# An antibody Fv at the surface of an EthD domain

The target is an EthD domain-containing protein from Sphingomonadaceae: MILALNGPTQGDAAEAAFNRWYDETHLPELRAVEGIVSARRFRTLHGNTPYPYFAAYEVETDDLDAFMKTMMTSMGPFPPEFDKANSGNIVAMEITPD

The starting binder is an antibody Fv: VH: DVQLQESGPSLVKPSQTLSLTCSVTGDSITTDYWSWIRKFPGNRLEYMGYVDYSGSTYYNPSLKSRISITRDTSKNQYYLDLNSVTTEDTATYYCANDDLDYWGQGTLVTVSA VL: DIVLTQSPATLSVTPGNSVSLSCRASQSIILALHWYQQKSHESPRLLIKYADELESGIPSRFSGSGSGTDFTLSINSVETEDFGMYFCQQDFAYPLTFGGGTKLEIK

Predicted complex (target, then binder):
Amino acid sequence: MILALNGPTQGDAAEAAFNRWYDETHLPELRAVEGIVSARRFRTLHGNTPYPYFAAYEVETDDLDAFMKTMMTSMGPFPPEFDKANSGNIVAMEITPD
Amino acid sequence: DVQLQESGPSLVKPSQTLSLTCSVTGDSITTDYWSWIRKFPGNRLEYMGYVDYSGSTYYNPSLKSRISITRDTSKNQYYLDLNSVTTEDTATYYCANDDLDYWGQGTLVTVSA
Amino acid sequence: DIVLTQSPATLSVTPGNSVSLSCRASQSIILALHWYQQKSHESPRLLIKYADELESGIPSRFSGSGSGTDFTLSINSVETEDFGMYFCQQDFAYPLTFGGGTKLEIK
């Protein structure tokens, strides 16, 4: 599981461009990566973190390092509307039984 | 090709404001993020902050109360202001693009009475 | 802040021999580790991005490896033009940070 916590730079136009790029370019690029089982985006409604959005990626892989490399190199350049300094990433293994 | 050039005074007195200009050619500063980095005597590099395509900024928390990064899109320039300098701010100052693959030549700023 | 620790601080080598430079991160940065060369009176030059991707125009005697917290820059058959400072840099988290550098010098 990968959680990508992020958001746009300031302004309504920046937010619209960020969401368009994410939905029309970024998610399709990532869904094409072998090992990505699902990719979904969420808008934060409540929380104690600064991230207005996040994406959740389910991943199945036998080699995490190789998968991460492939994922990172499969993405095109990020648009200027992506708020770099206010972003976070979590890479986690599922530990729930069966 | 993107080219960056730092300019400003090479000597600043303690307690004054250090002010530098980065002139960018080959691309518009409204299409990318633009950074300031400094290298201290003894080869320690410190990332200072950036201005993004919209004019919003990020500052290293170590400099938060003293640093300001601004831009003038009509001149295709962005600026560093560092307030209340001490001799510990003596360094070579670099401007750079987002990916840190294009750097200016660097400018040595000495803080001395 | 993510601390990058480079070792050794100084590495003396005879041209033609091979060397390895170490960079260790205080927490996992996955593959977000980049290597720079800086010669006297020059700006830093990007050599390798994302641990092992050689930049265009960089000689093939340079290579990188590692992931997570432990990274290596290797130089096969060091040439005289390779002497100088080498820095690792991470962009996994802000602020971006640099290692303390390794000085590569002639033996």

The site has two parts. A target loop running from Phe78 to Ala85, with Thr9 nearby, mainly faces VH. A helical patch bearing Asp65, Met68, Lys69, Met72 and Thr73 faces VL. Numbering is sequential along each chain, and binder residues are marked VH or VL.

All structures and binding effects here are predicted by computer, not measured. Each mutant is made from, and compared with, the working design, meaning the best so far.

## VH and the target loop

The mutant with lysine in place of VH Tyr53 is weighed against the starting design, and its predicted binding is far worse. In CDR-H2, the tyrosine hydrogen-bonds to target Thr9 and lies against Thr9, Pro80 and Glu81. The mutant cannot be placed reliably, so its contacts are unknown. A flexible, charged chain is probably a poor substitute for a ring resting on proline.

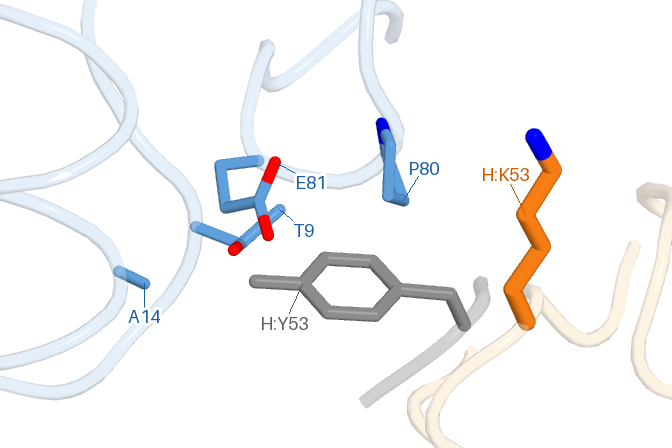
Lysine in place of VH Tyr53 near target Thr9, Pro80 and Glu81, with the old side chain gray, the new one orange and target residues blue. Only one of the repeated predictions is pictured each time, with dashes for its possible hydrogen bonds; the description keeps to bonds found in a majority of the models.

Serine in place of VH Thr31 gives a binder predicted to hold about as tightly as the working design. This CDR-H1 threonine has no consistent partner, and serine only grazes target Pro80. Elsewhere, VL Leu31 loses target Met68 and VL Glu53 loses target Lys69, without evident cost.

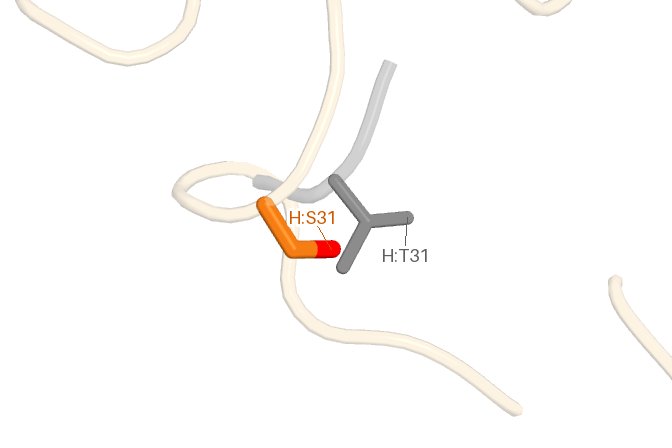
Serine in place of VH Thr31, with no target residue near enough to be drawn.

## Contacts at both the loop and the helix

Between the working design and a mutant with phenylalanine in place of VH Tyr33 and valine in place of VL Tyr50, the prediction favors neither. In CDR-H1, phenylalanine still meets target Pro80 and Lys84 but, lacking a hydroxyl, gives up hydrogen bonds to the backbone of Pro80 and Phe82. In CDR-L2, valine keeps the tyrosine's contact with target Met72. The two effects could be small or could cancel.

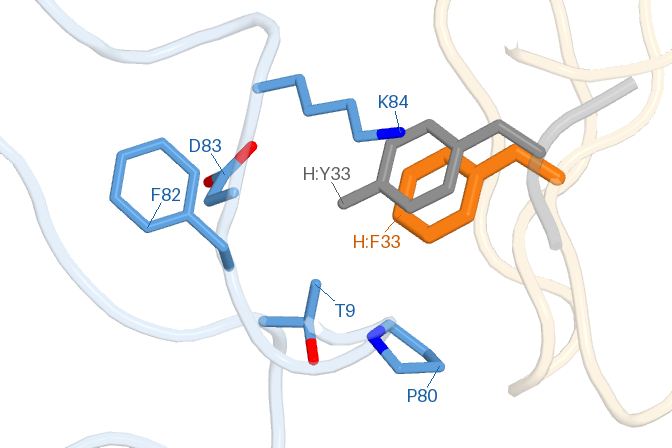
Phenylalanine in place of VH Tyr33, with target Pro80, Phe82 and Lys84.

Introduce glutamate in place of VH Asp52, and predicted binding declines. The CDR-H2 aspartate only brushes target Thr9, and the mutant has no trustworthy bound arrangement. A longer acid may be hard to accommodate here, though the contacts do not show why.

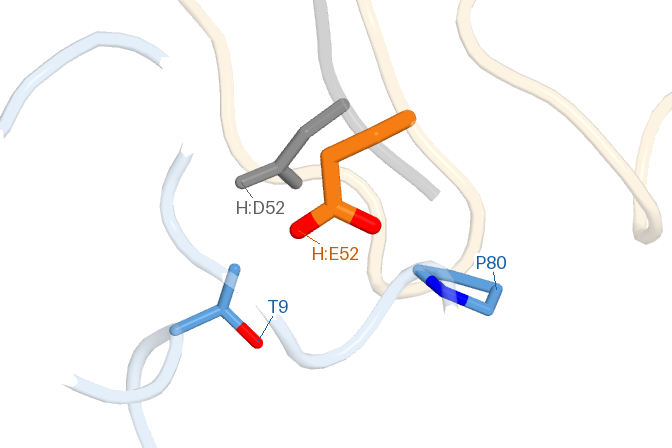
Glutamate in place of VH Asp52, with target Thr9 and Pro80.

For glycine in place of VL Tyr50, the computed verdict is an equivalent binder. The contact with target Met72 disappears with the ring, and again VL Leu31 loses target Met68 and VL Glu53 loses target Lys69. The large aromatic side chain appears dispensable.

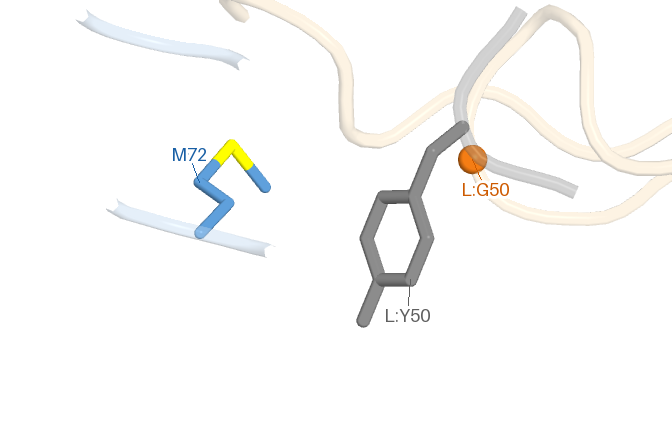
Glycine in place of VL Tyr50, with target Met72.

Set against the working design, the mutant with aspartate in place of VL Glu53 is predicted to bind about equally. The CDR-L2 glutamate lies along target Lys69 and forms a salt bridge with it, whereas the shorter aspartate makes no lasting contact. The bridge may matter little because VL Asp52 also pairs with that lysine.

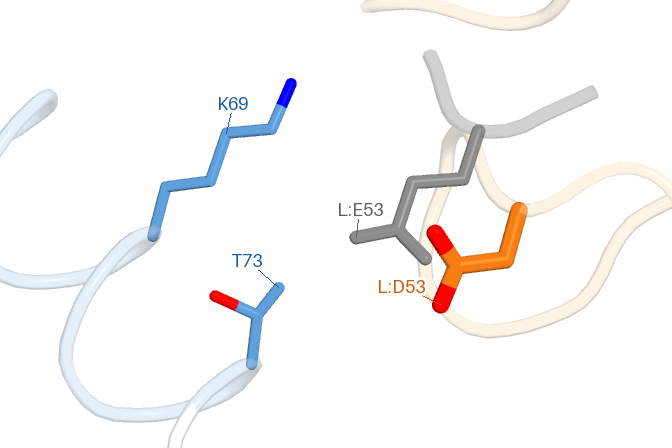
Aspartate in place of VL Glu53, with target Lys69 and Thr73.

With tryptophan in place of VH Tyr33, the binder is expected to be about as tight as the working design. The larger ring spreads over target Pro79, Pro80, Phe82 and Lys84 but lacks the tyrosine's backbone hydrogen bonds. Broader packing may make up for them.

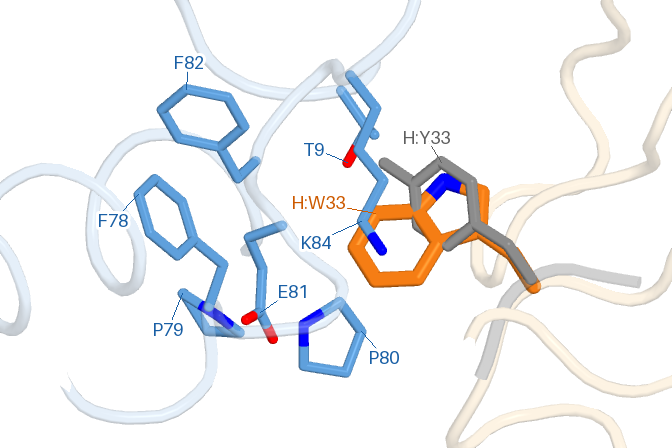
Tryptophan in place of VH Tyr33, with target Pro79, Pro80, Phe82 and Lys84.

Of the working design and a mutant with threonine in place of both VH Asp52 and VH Ser56, neither is the better predicted binder. Within CDR-H2, position 52 trades a glancing contact with target Thr9 for one with Pro80. Position 56, formerly just reaching target Gln10, now rests against Thr9. These modest changes apparently add little.

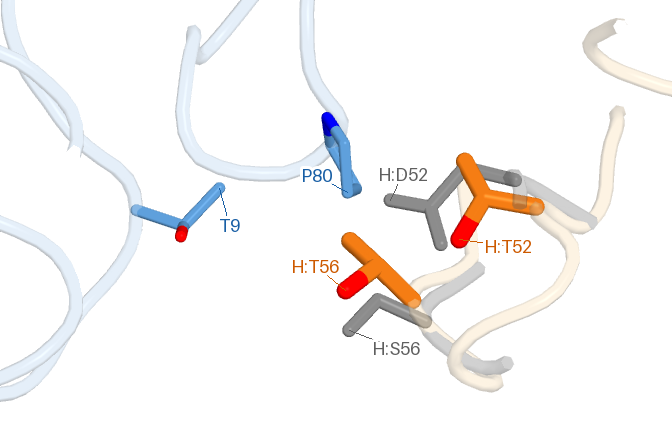
Threonine in place of VH Asp52 and VH Ser56 near target Thr9 and Pro80, with the old binder laid onto the new pose.

## Around target Lys84 and Met68

Put leucine in place of VL Ile30 and arginine in place of VL Tyr94, and predicted binding falls sharply. The CDR-L1 isoleucine touches target Met68, and the CDR-L3 tyrosine lies against target Lys84 and Ala85. No dependable pose emerges for the mutant. Arginine could repel Lys84 and leucine could fit Met68 differently, but their effects cannot be separated.

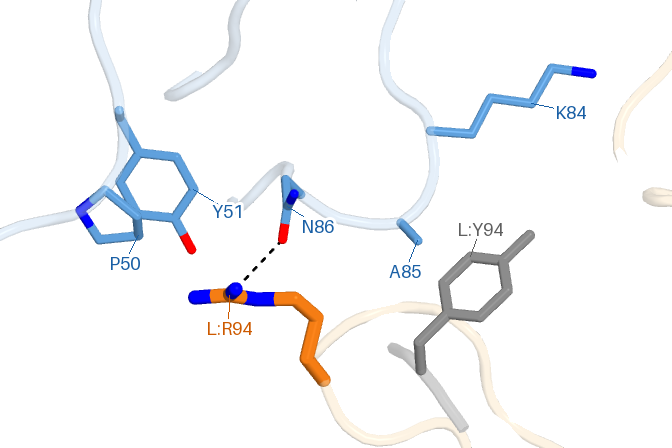
Arginine in place of VL Tyr94, with target Lys84, Ala85 and Asn86.

For lysine in place of VH Asp98, the predicted verdict is a severely impaired binder. The CDR-H3 aspartate sits against target Lys84 in a salt bridge. The mutant's position on the target is uncertain, but reversing the charge plausibly turns attraction into repulsion.

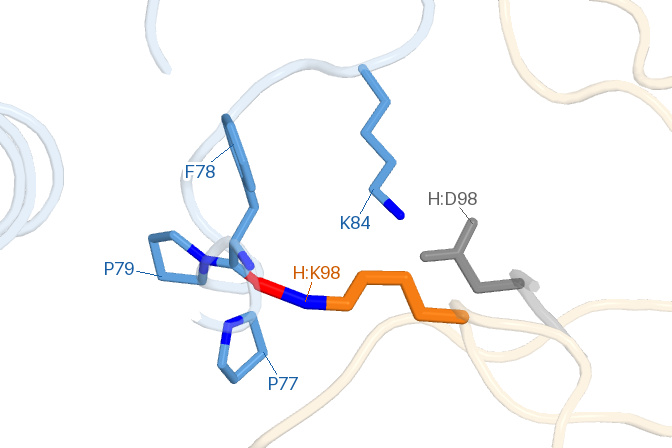
Lysine in place of VH Asp98, with target Phe78, Pro79 and Lys84.

## Around target Pro80 and Asp65

A mutant with threonine in place of VH Asp52 and isoleucine in place of VH Ser54 is compared with the working design, and its predicted binding is better. Threonine now settles against target Pro80. Isoleucine meets Pro80 and Glu81, where the CDR-H2 serine had no regular partner. VH Tyr33 gains packing and a backbone hydrogen bond with target Pro79, and VH Ser56 reaches target Thr9.

More nonpolar cover for the proline is a plausible explanation. The same threonine brought no gain in its earlier pairing, but isoleucine is never tested alone, so the credit belongs to the pair. Both mutations enter the working design.

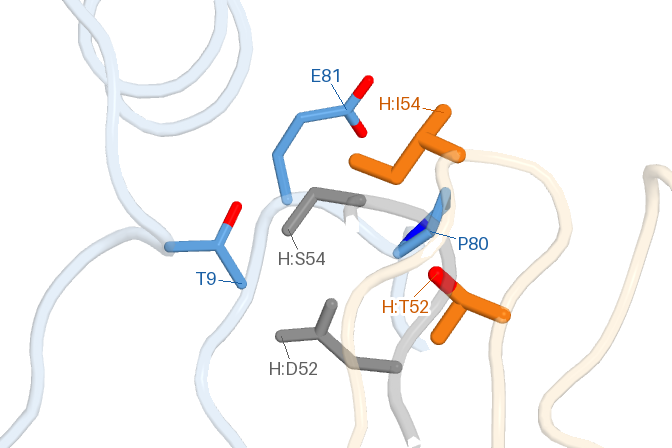
Threonine in place of VH Asp52 and isoleucine in place of VH Ser54, with target Thr9, Pro80 and Glu81.

Methionine in place of VH Asp32, together with arginine in place of VL Leu31, yields a tighter predicted binder. In CDR-H1, methionine reaches target Pro80, whereas aspartate had no stable contact. In CDR-L1, arginine keeps the leucine's contacts with target Asp65, Met68 and Lys69 and adds a salt bridge to Asp65, although it brings positive charge close to Lys69. VH Tyr50 also picks up target Lys84. Either the nonpolar contact or the charge pair could contribute, and both mutations are carried forward.

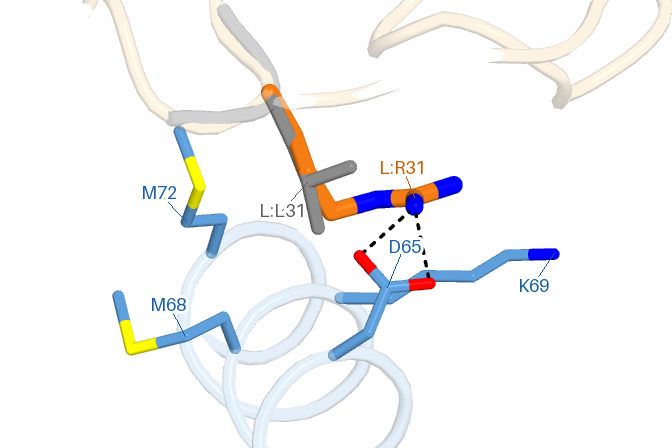
Arginine in place of VL Leu31, with target Asp65, Met68, Lys69 and Met72.

## The tyrosines facing target Pro80, Ala85 and Met72

Of the working design and the mutant with asparagine in place of VH Tyr50, the working design is by far the better predicted binder. This CDR-H2 tyrosine lies against target Lys84 and Ala85 and hydrogen-bonds to the Ala85 backbone. The mutant cannot be positioned with confidence. Asparagine can form hydrogen bonds too, but probably lacks the reach and surface needed here.

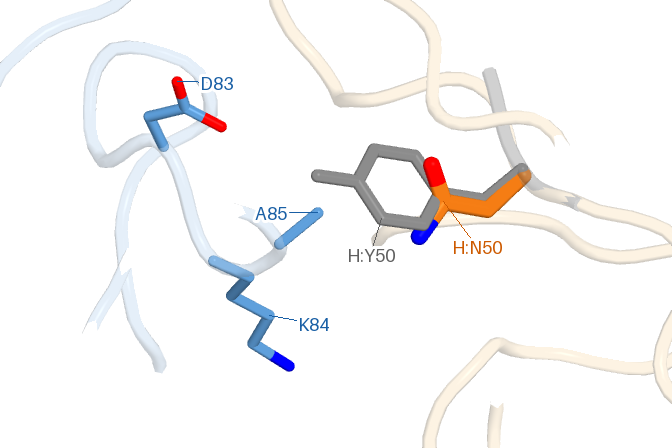
Asparagine in place of VH Tyr50, laid onto the earlier design's pose, with target Asp83, Lys84 and Ala85.

Introduce valine in place of both VH Tyr33 and VH Tyr50, and predicted binding drops steeply. VH Tyr33 spans target Phe78, Pro79, Pro80 and Lys84 and bonds to the backbone of Pro79 and Phe82, while VH Tyr50 holds Lys84 and Ala85. No reliable complex is modelled. Short valines presumably cannot cover this stretch, though the share of each is unknown.

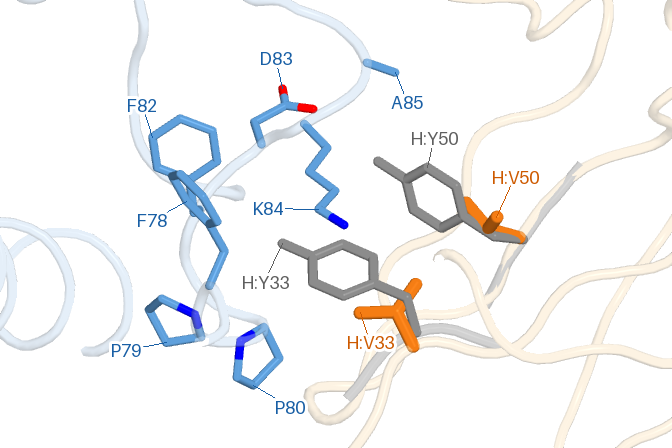
Valine in place of VH Tyr33 and VH Tyr50, laid onto the earlier design's pose, with the target loop including Pro79, Pro80, Phe82, Lys84 and Ala85.

For valine in place of VL Tyr50, now on its own, the computed verdict is an improved binder, and the mutation is kept. Valine touches target Met72 and Thr73 just as tyrosine does, and VH Tyr50 loses target Lys84, so the contacts do not explain the gain. The same valine gave no net benefit alongside phenylalanine at VH 33, so its effect may depend on the rest of the design.

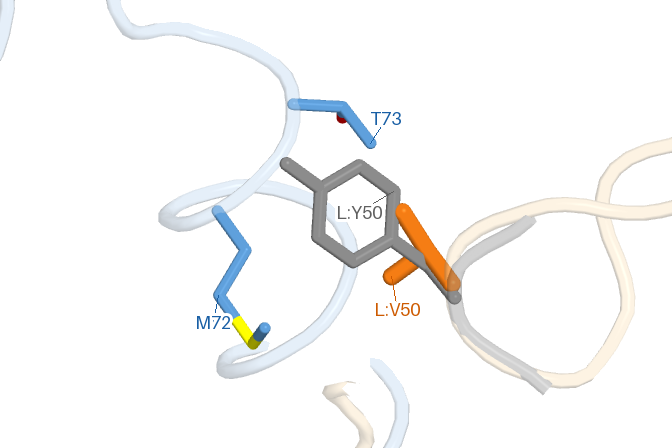
Valine in place of VL Tyr50, with target Met72 and Thr73.

## What the target asks of a binder

The best design overall carries VH Met32, Thr52 and Ile54 with VL Arg31 and Val50. Its interface is modelled with confidence, and it is predicted to bind far better than the starting design: VH: DVQLQESGPSLVKPSQTLSLTCSVTGDSITTMYWSWIRKFPGNRLEYMGYVTYIGSTYYNPSLKSRISITRDTSKNQYYLDLNSVTTEDTATYYCANDDLDYWGQGTLVTVSA VL: DIVLTQSPATLSVTPGNSVSLSCRASQSIIRALHWYQQKSHESPRLLIKVADELESGIPSRFSGSGSGTDFTLSINSVETEDFGMYFCQQDFAYPLTFGGGTKLEIK

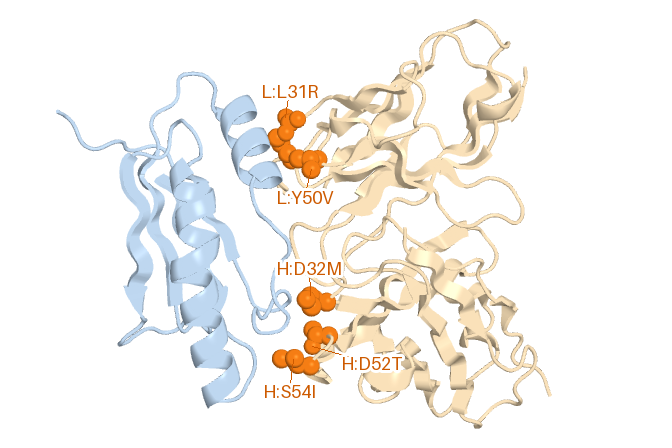
The final complex, with the target pale blue, the binder pale orange and side chains that differ from the start as orange spheres.

At the target loop, the predictions favor tyrosine at VH 50 for Ala85 and its backbone, and an aromatic ring at VH 33, where tryptophan also serves. Around Pro80 they favor uncharged, largely nonpolar side chains at VH 32, 52 and 54, although these are supported only in combinations. At the helix, they favor a compact valine at VL 50 beside Met72 and, as part of a pair, arginine at VL 31 facing Asp65. The salt bridge from VL Glu53 appears optional.

The predictions argue against lysine at VH 53 or VH 98, even though neither Tyr53 nor Asp98 is among the final design's main contacts. They also disfavor glutamate at VH 52, asparagine at VH 50, paired valines at VH 33 and 50, and leucine at VL 30 combined with arginine at VL 94.